Q: The target is thioredoxin from Sandaracinus amylolyticus: MTKHLISVDDLGFDVDVLGSELPVLVEATSRWCGPCRAQHVILERIAAQLAGRVRVVLLDIEQAPVTTVRLGIRGTPTIMLFAGGREIARQTGLTPETIVRRMIEPALAA

The starting nanobody, numbered sequentially, is: QVQLQESGGGLVQAGGSLRLSCAASGRNFTIGVMGWFRQAPGKEREFVAAVRLDDGKTYNADSVKGRFTISRDNAKNTVSLQMNSLKPEDTAVYYCAARVRVYGTTAPKVYWGQGTQVTVSS

Backbone model:
Amino acid sequence: MTKHLISVDDLGFDVDVLGSELPVLVEATSRWCGPCRAQHVILERIAAQLAGRVRVVLLDIEQAPVTTVRLGIRGTPTIMLFAGGREIARQTGLTPETIVRRMIEPALAA
Amino acid sequence: QVQLQESGGGLVQAGGSLRLSCAASGRNFTIGVMGWFRQAPGKEREFVAAVRLDDGKTYNADSVKGRFTISRDNAKNTVSLQMNSLKPEDTAVYYCAARVRVYGTTAPKVYWGQGTQVTVSS
């Protein structure tokens, strides 16, 4: 049940994630990732609730191999928060909504 | 379908300049973003610069900010990278990349060139 989370590729990472004026929450995902379906539901809810304050995107590790290696992604899902062109938080594995929101809070407080 | 060809690499002394070019060829496509990556021996490929073709906004890696300038020529589907104040640590193979939507496909893809060597000597 995926709504409208946008995928980024190896060019889109630097342009749309690191170059974003808003904080960007990135989920590293793949088609072979069972838990990612549950993670997508959580992230779609957050994207809807924080529209205009946080961007939420998917990084398909098979479609963005340069970025996958660059970020040291070792498993999916992996949830990463970027702000000001830098990664500021990361959680590996299926991450509950409460923890994802806690990750985001420092970027929203500024 | 779509091919990217880099040119302009070579040997230059530290402090010098080079201009790289990348031309996209093929039929029935549009390009949303073009850019440059580089890979030094034993290191991973890293982003250098990109430009969005719709509004011309540019993006530069911190390591090249103020020294490298990306520009585009939409009429020729070409992007150029002006590299000034070159340092030995800029030595790498430089790869052109483009986000291309081919007519009749549902999603754009990133296409890569073969790379061009840039060597900066002390």

A: Every binding outcome here is a prediction drawn from a computed structure of the complex, and nothing is measured.

Q: With the starting nanobody as the template, the first mutant carries p.Lys57Thr, p.Tyr59Ala and p.Arg99Asn. In CDR2, Lys57 grazes target Gly19, and Tyr59 rests against target Val15 and Gly19. In CDR3, Arg99 forms salt bridges with target Asp9 and Asp16. Is this a predicted upgrade or downgrade?

A: A large downgrade, with no reliable binding pose. The mutant gives up an aromatic ring and positive charge facing an acidic surface. Either loss could matter, and the combined edits don't tell them apart.

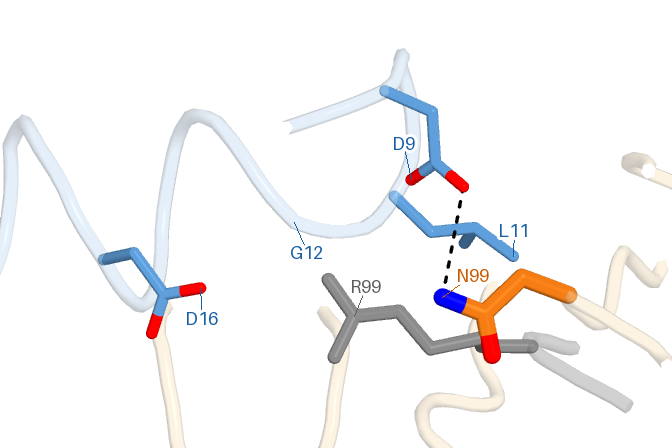
The p.Arg99Asn edit near target Asp9, Leu11, Gly12 and Asp16, with the old side chain gray, the new one orange and target residues blue. The close-ups each come from a single predicted structure, whose polar contacts are dashed; the text follows the consensus of the predictions, so the two can differ.

Q: Next is p.Arg99Tyr alone, replacing the partner of those aspartates. Is it correct to say this mutant is predicted to outperform the template?

A: No, it underperforms badly and cannot be placed with confidence. Tyrosine is large and can hydrogen-bond, but it is neutral, which suggests that the aspartates need a positive partner.

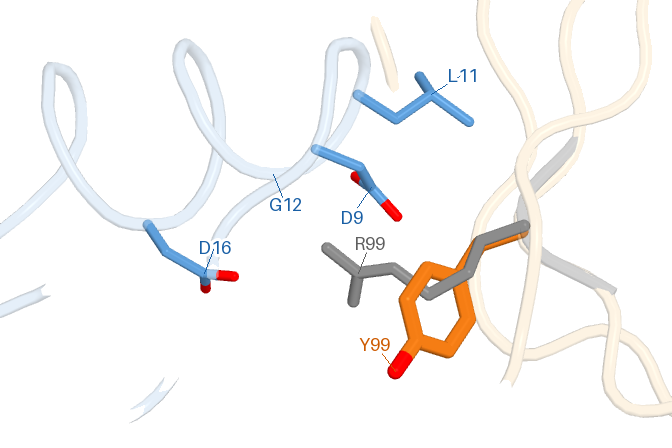
The p.Arg99Tyr mutant laid onto the template's pose, near target Asp9, Leu11, Gly12 and Asp16.

Q: Asn28, in CDR1, makes no lasting contact with the target. Rate p.Asn28His for predicted binding: helps, hurts or neutral?

A: Neutral. Histidine doesn't engage the target either, so the position probably lies outside the interface. The template stays.

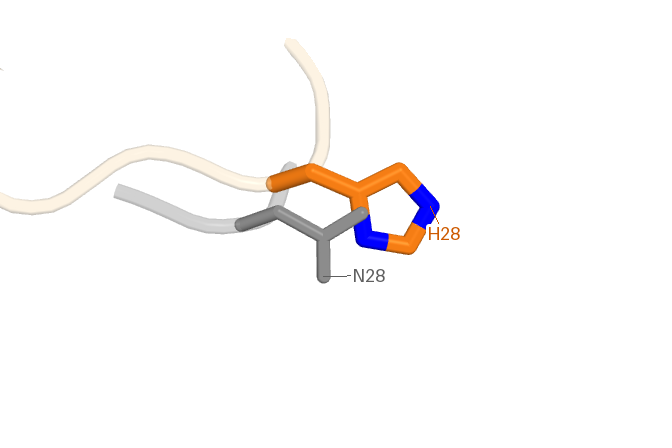
The p.Asn28His edit, with no target residue close enough to draw.

Q: p.Tyr59Leu replaces the ring lying against target Val15 and Gly19. How does it stack up against the template on predicted binding?

A: Behind it. Leu59 keeps Gly19 and reaches target Asp14 and Leu18, but leaves Val15. Elsewhere, binder Arg99 settles against target Asp9, while binder Val110 loses target Leu11. A flat ring may cover this stretch of helix better than a branched chain, especially at glycine, where the backbone lies exposed.

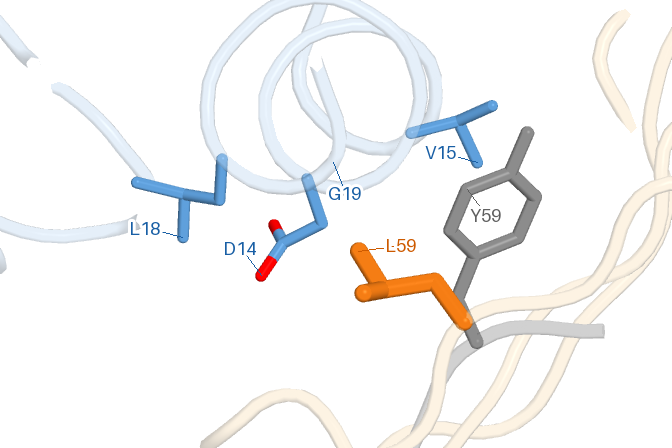
The p.Tyr59Leu edit beside target Asp14, Val15, Leu18 and Gly19.

Q: Now p.Gly32Phe, p.Arg99Leu and p.Lys109Gly come together. Gly32 in CDR1 and Lys109 in CDR3 have no regular target partner, while Arg99 has its salt bridges. Do the edits compromise predicted binding?

A: Yes, severely, and no dependable pose emerges. Leucine cannot pair with aspartate, a plausible cause, although removing one glycine and adding another could also reshape the loops.

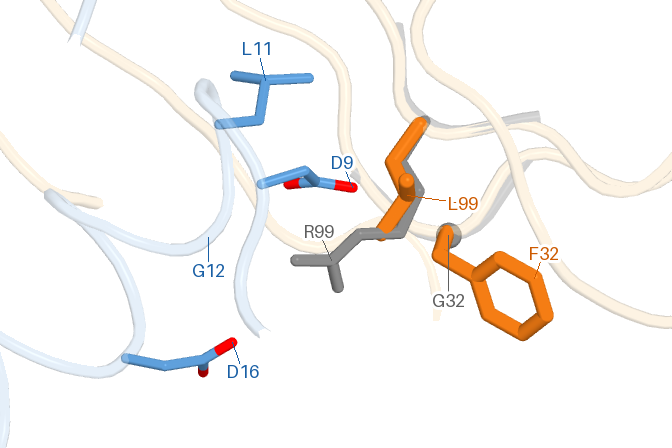
The p.Arg99Leu and p.Gly32Phe edits laid onto the template's pose, near target Asp9, Leu11, Gly12 and Asp16.

Q: p.Arg99Asp reverses the charge facing target Asp9 and Asp16. In the model, does it tighten or loosen the complex?

A: It loosens it greatly, leaving the binder's placement uncertain. A short acidic side chain forfeits the salt bridges and probably repels its former partners.

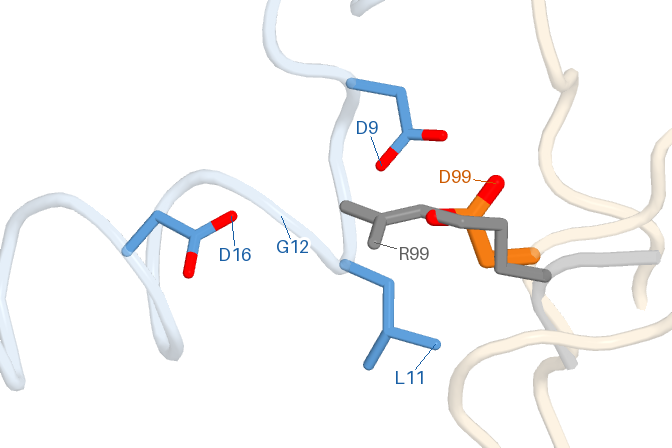
The p.Arg99Asp edit near target Asp9, Leu11, Gly12 and Asp16.

Q: Ala98, at the base of CDR3, just brushes target Leu11. Is p.Ala98Phe a predicted upgrade or downgrade?

A: A large downgrade, without a trustworthy pose. Phenylalanine could suit a leucine chemically, but there may be no room for it here, and its bulk could displace the neighbouring Arg99.

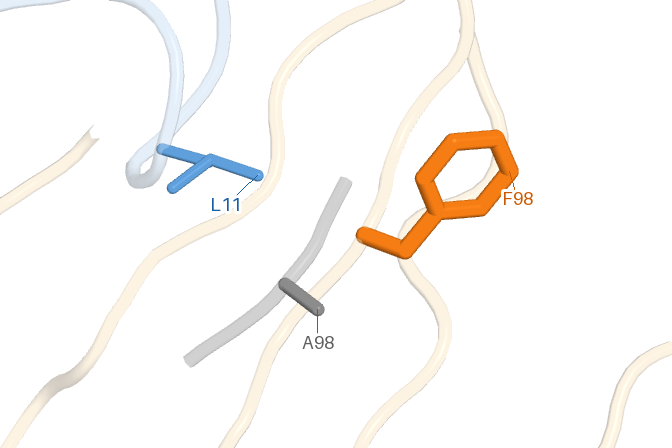
The p.Ala98Phe edit near target Leu11.

Q: Another mutant combines p.Tyr59Leu, p.Ala97Gly and p.Ala98Lys. Tyr59 covers target Val15 and Gly19, Ala97 sits against target Leu11, and Ala98 skims that leucine. Is it correct to expect better binding than the template's?

A: No, the prediction is far worse, with no settled pose. Leu59 is unfavorable even alone, and the other edits may compound that by removing a methyl group and putting a long, charged chain near Leu11.

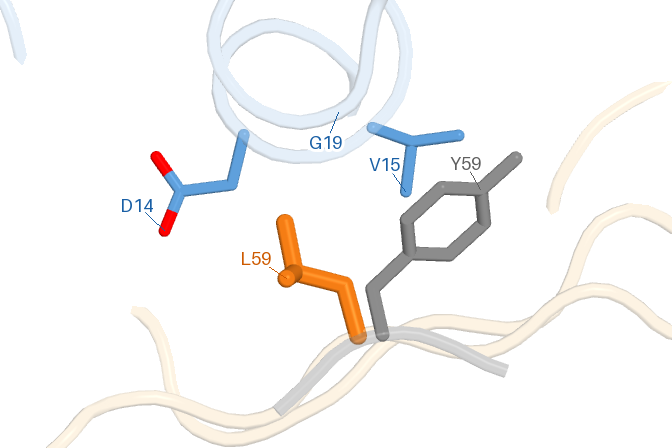
The p.Tyr59Leu edit near target Asp14, Val15 and Gly19.

Q: Take p.Val33Ile, p.Arg52Lys, p.Thr106Glu and p.Ala107Glu. Val33 in CDR1 touches target Leu11, and Arg52 in CDR2 touches target Val15. Thr106 and Ala107 in CDR3 have no consistent target contact. Rate the set for predicted binding: helps, hurts or neutral?

A: It helps, and this mutant becomes the template. Ile33 spans Leu11 and Val15, while Lys52 keeps Val15 and adds a salt bridge to target Asp16. Neither glutamate engages the target. Fuller hydrophobic contact and the new charge pair are likely reasons, though no single edit can take the credit.

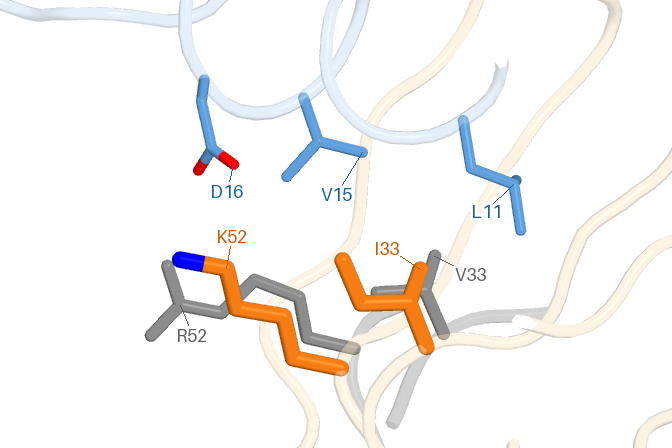
The p.Arg52Lys and p.Val33Ile edits beside target Leu11, Val15 and Asp16.

Q: On that template come p.Lys52Ser, p.Tyr59Phe, p.Ala97Ile and p.Arg99Tyr. On the target, Lys52 meets Val15 and Asp16, Tyr59 meets Val15 and Gly19, Ala97 meets Leu11, and Arg99 pairs with Asp9 and Asp16. How does this mutant stack up in the prediction?

A: Far behind, and in a different pose. Ser52 loses touch with the target, Phe59 moves to target Pro65, Ile97 grazes target Val66, and Tyr99 lies against target Val69 and Arg70. Removing both positive partners of the aspartates probably frees the binder to shift, and the new contacts don't compensate.

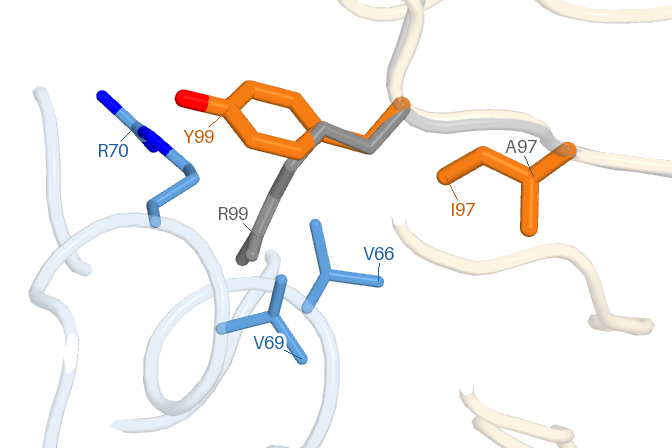
The p.Arg99Tyr and p.Ala97Ile edits near target Val66, Val69 and Arg70, with the template laid onto the mutant's pose.

Q: Consider p.Ala50Gly, p.Asp54Ala and p.Val110Leu. In CDR2, Ala50 lightly touches target Leu11 and Val15, and Asp54 has no stable partner. Val110 in CDR3 leans on target Asp9 and Leu11. Do these edits compromise predicted binding?

A: No, they improve it, and all three enter the template. Leu110 keeps the same partners, Gly50 only brushes Val15, and Ala54 stays clear. Binder Phe47 gains Leu11 and Val15, and binder Lys57 forms a salt bridge with target Glu21. In exchange, binder Ala97 loses Leu11, Trp112 loses target Val66, and Arg99 loses its bridge to target Asp16.

Glycine may make room for Phe47, leucine may fill its space better, and dropping an aspartate may ease repulsion from the acidic target. Their separate contributions are unknown.

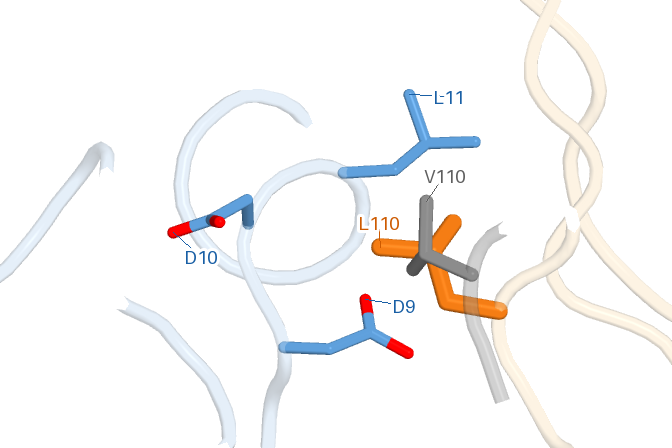
The p.Val110Leu edit beside target Asp9, Asp10 and Leu11.

Q: Next are p.Ile33Gln, p.Met34Phe, p.Lys52His and p.Arg99Phe. Ile33 spans target Leu11 and Val15, Met34 in CDR1 skims Leu11, and Lys52 meets target Val15 and Asp16. Arg99 now lies against target Asp9, forms a salt bridge with it and hydrogen-bonds to the backbone of target Ser7. Is the modelled complex tighter or looser?

A: Much looser, with no convincing pose. Glutamine brings a polar group to a hydrophobic patch, and neither phenylalanine nor a mostly uncharged histidine is likely to sustain a salt bridge. Any of the edits could contribute.

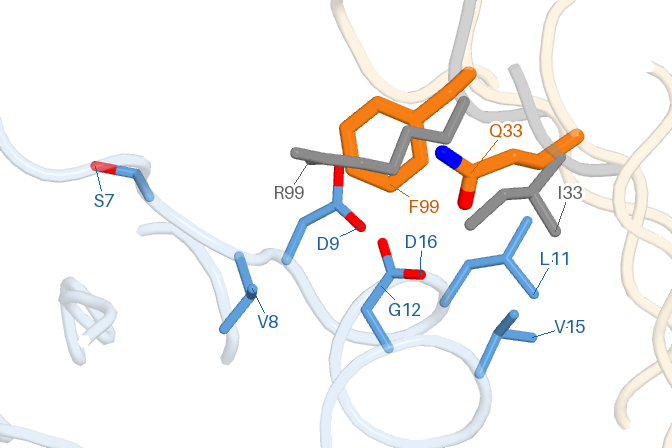
The p.Arg99Phe and p.Ile33Gln edits laid onto the template's pose, near target Ser7, Asp9, Leu11, Val15 and Asp16.

Q: p.Lys52Arg restores the original residue where lysine touches target Val15 and pairs with target Asp16. Is that a predicted upgrade or downgrade?

A: A downgrade. Arginine keeps the salt bridge but loses Val15, so charge alone seems insufficient. Arginine does reach Val15 in the starting design, so lysine's slimmer chain may simply fit better among the present neighbours.

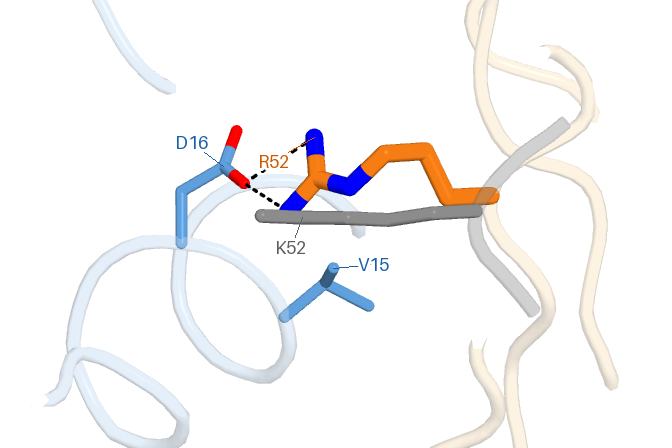
The p.Lys52Arg edit beside target Val15 and Asp16.

Q: Then come p.Asn28Thr, p.Ile33Val, p.Gly50Ala and p.Arg99Leu. Asn28 is away from the target, Ile33 touches target Leu11 and Val15, Gly50 grazes Val15, and Arg99 holds target Ser7 and Asp9. Is it correct to say this mutant outperforms the template in the model?

A: No, it falls far short, and its pose is unresolved. Val33 and Ala50 both occur in the starting design, which does dock, so the loss of Arg99 is the likeliest cause, though it isn't isolated here.

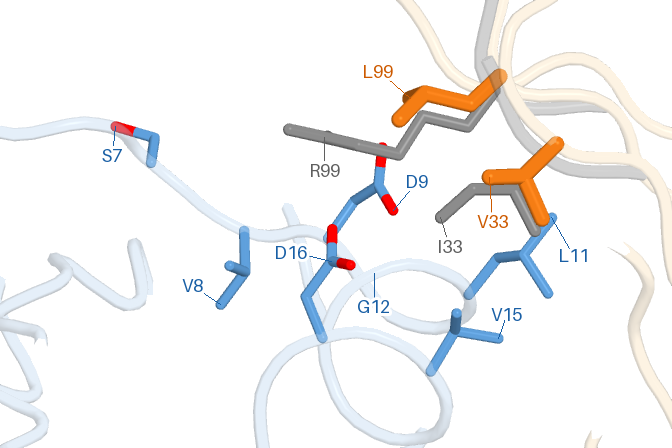
The p.Arg99Leu and p.Ile33Val edits laid onto the template's pose, near target Ser7, Asp9, Leu11 and Val15.

Q: Pro108, in CDR3, has no persistent contact with the target. Rate p.Pro108Tyr for predicted binding: helps, hurts or neutral?

A: It helps, and Tyr108 joins the template. The tyrosine makes no lasting contact itself, but nearby Leu110 now also reaches target Asp10. Releasing proline's backbone constraint may let the loop settle better, though the contacts explain this only partly.

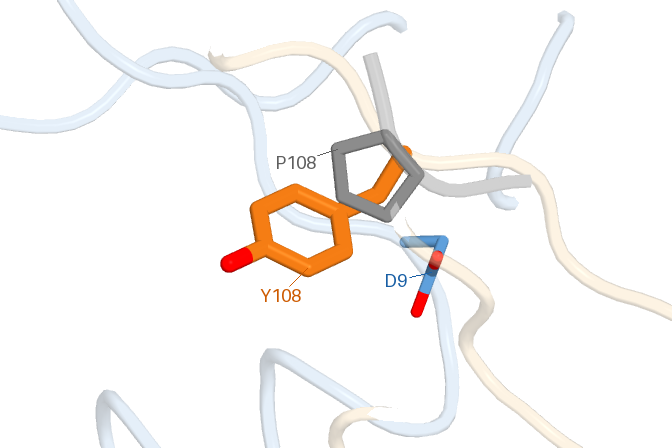
The p.Pro108Tyr edit near target Asp9.

Q: Now take p.Ile33Tyr, p.Lys52Asn and p.Arg99Gln. On the target, Ile33 covers Leu11 and Val15, Lys52 engages Val15 and Asp16, and Arg99 engages Ser7 and Asp9. How does the mutant stack up on predicted binding?

A: Far behind, with no clear docking position. The amides can hydrogen-bond but supply no positive charge, and tyrosine may be too bulky for position 33.

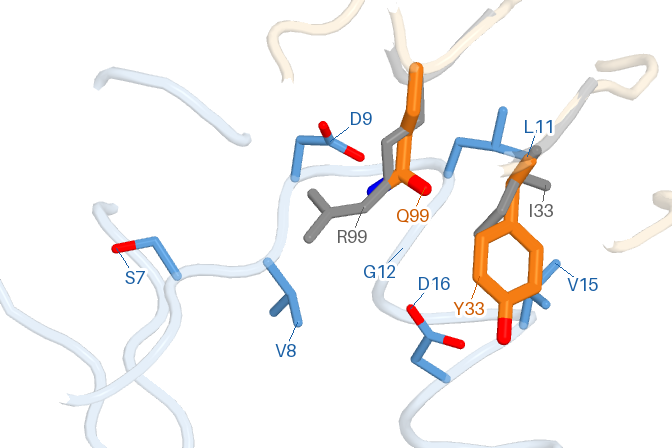
The p.Arg99Gln and p.Ile33Tyr edits laid onto the template's pose, near target Ser7, Asp9, Leu11, Val15 and Asp16.

Q: p.Ile33Phe alone changes the side chain against target Leu11 and Val15. Does it compromise predicted binding?

A: Yes, heavily, and the model finds no credible pose. Phenylalanine is hydrophobic too, so size and shape are the probable problem. Valine and isoleucine both fit here, while a rigid ring may crowd the target helix.

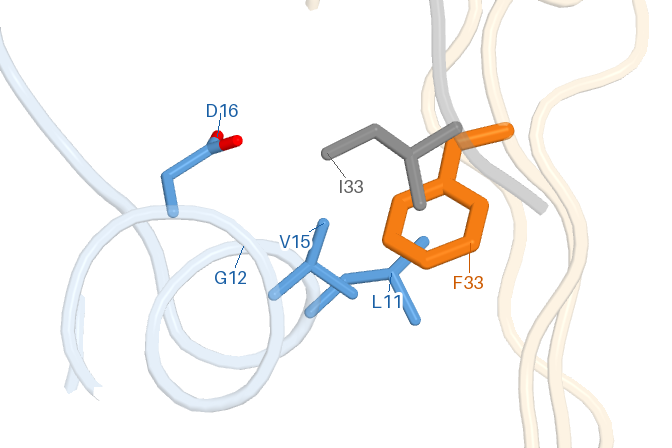
The p.Ile33Phe edit near target Leu11, Gly12, Val15 and Asp16.

Q: Which design is best overall?

A: The template carrying p.Val33Ile, p.Ala50Gly, p.Arg52Lys, p.Asp54Ala, p.Thr106Glu, p.Ala107Glu, p.Pro108Tyr and p.Val110Leu. It is predicted to bind far better than the start, with a confidently modelled interface.

Its sequence is: QVQLQESGGGLVQAGGSLRLSCAASGRNFTIGIMGWFRQAPGKEREFVAGVKLADGKTYNADSVKGRFTISRDNAKNTVSLQMNSLKPEDTAVYYCAARVRVYGTEEYKLYWGQGTQVTVSS

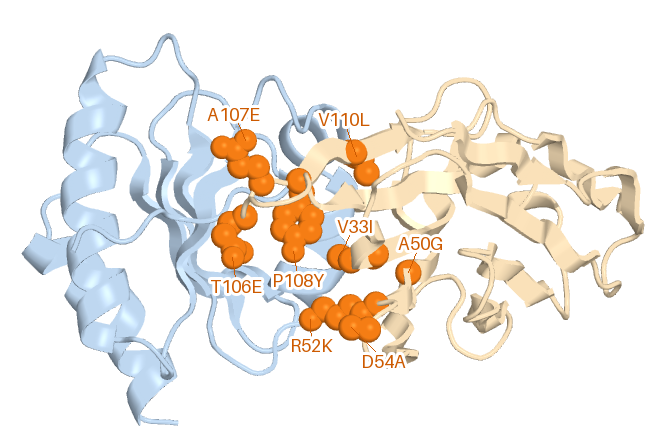
The whole final complex, with the target pale blue, the binder pale orange and the side chains that differ from the start as orange spheres.

Q: What does this target want from a binder?

A: The predictions favor close hydrophobic contact around target Leu11 and Val15, flanked by positive charges. On the binder, that means a branched aliphatic residue such as Ile33, Leu110 over target Asp9 to Leu11, and the rings of Phe37, Phe47 and Tyr59 along the helix. Framework residues Glu44 and Arg45 extend the interface to target Val69 and Val66.

For charge, they favor Arg99 at target Asp9 and the Ser7 backbone, and lysine over arginine at position 52, where it serves both target Val15 and Asp16. Lys57 adds a bridge to target Glu21. Tyr108 is also favored over proline, apparently through an indirect effect on CDR3.

They argue against aromatic bulk at position 33, enlarging Ala98, trading Tyr59 for leucine and, most consistently, replacing Arg99: every mutant without it is predicted to bind far worse.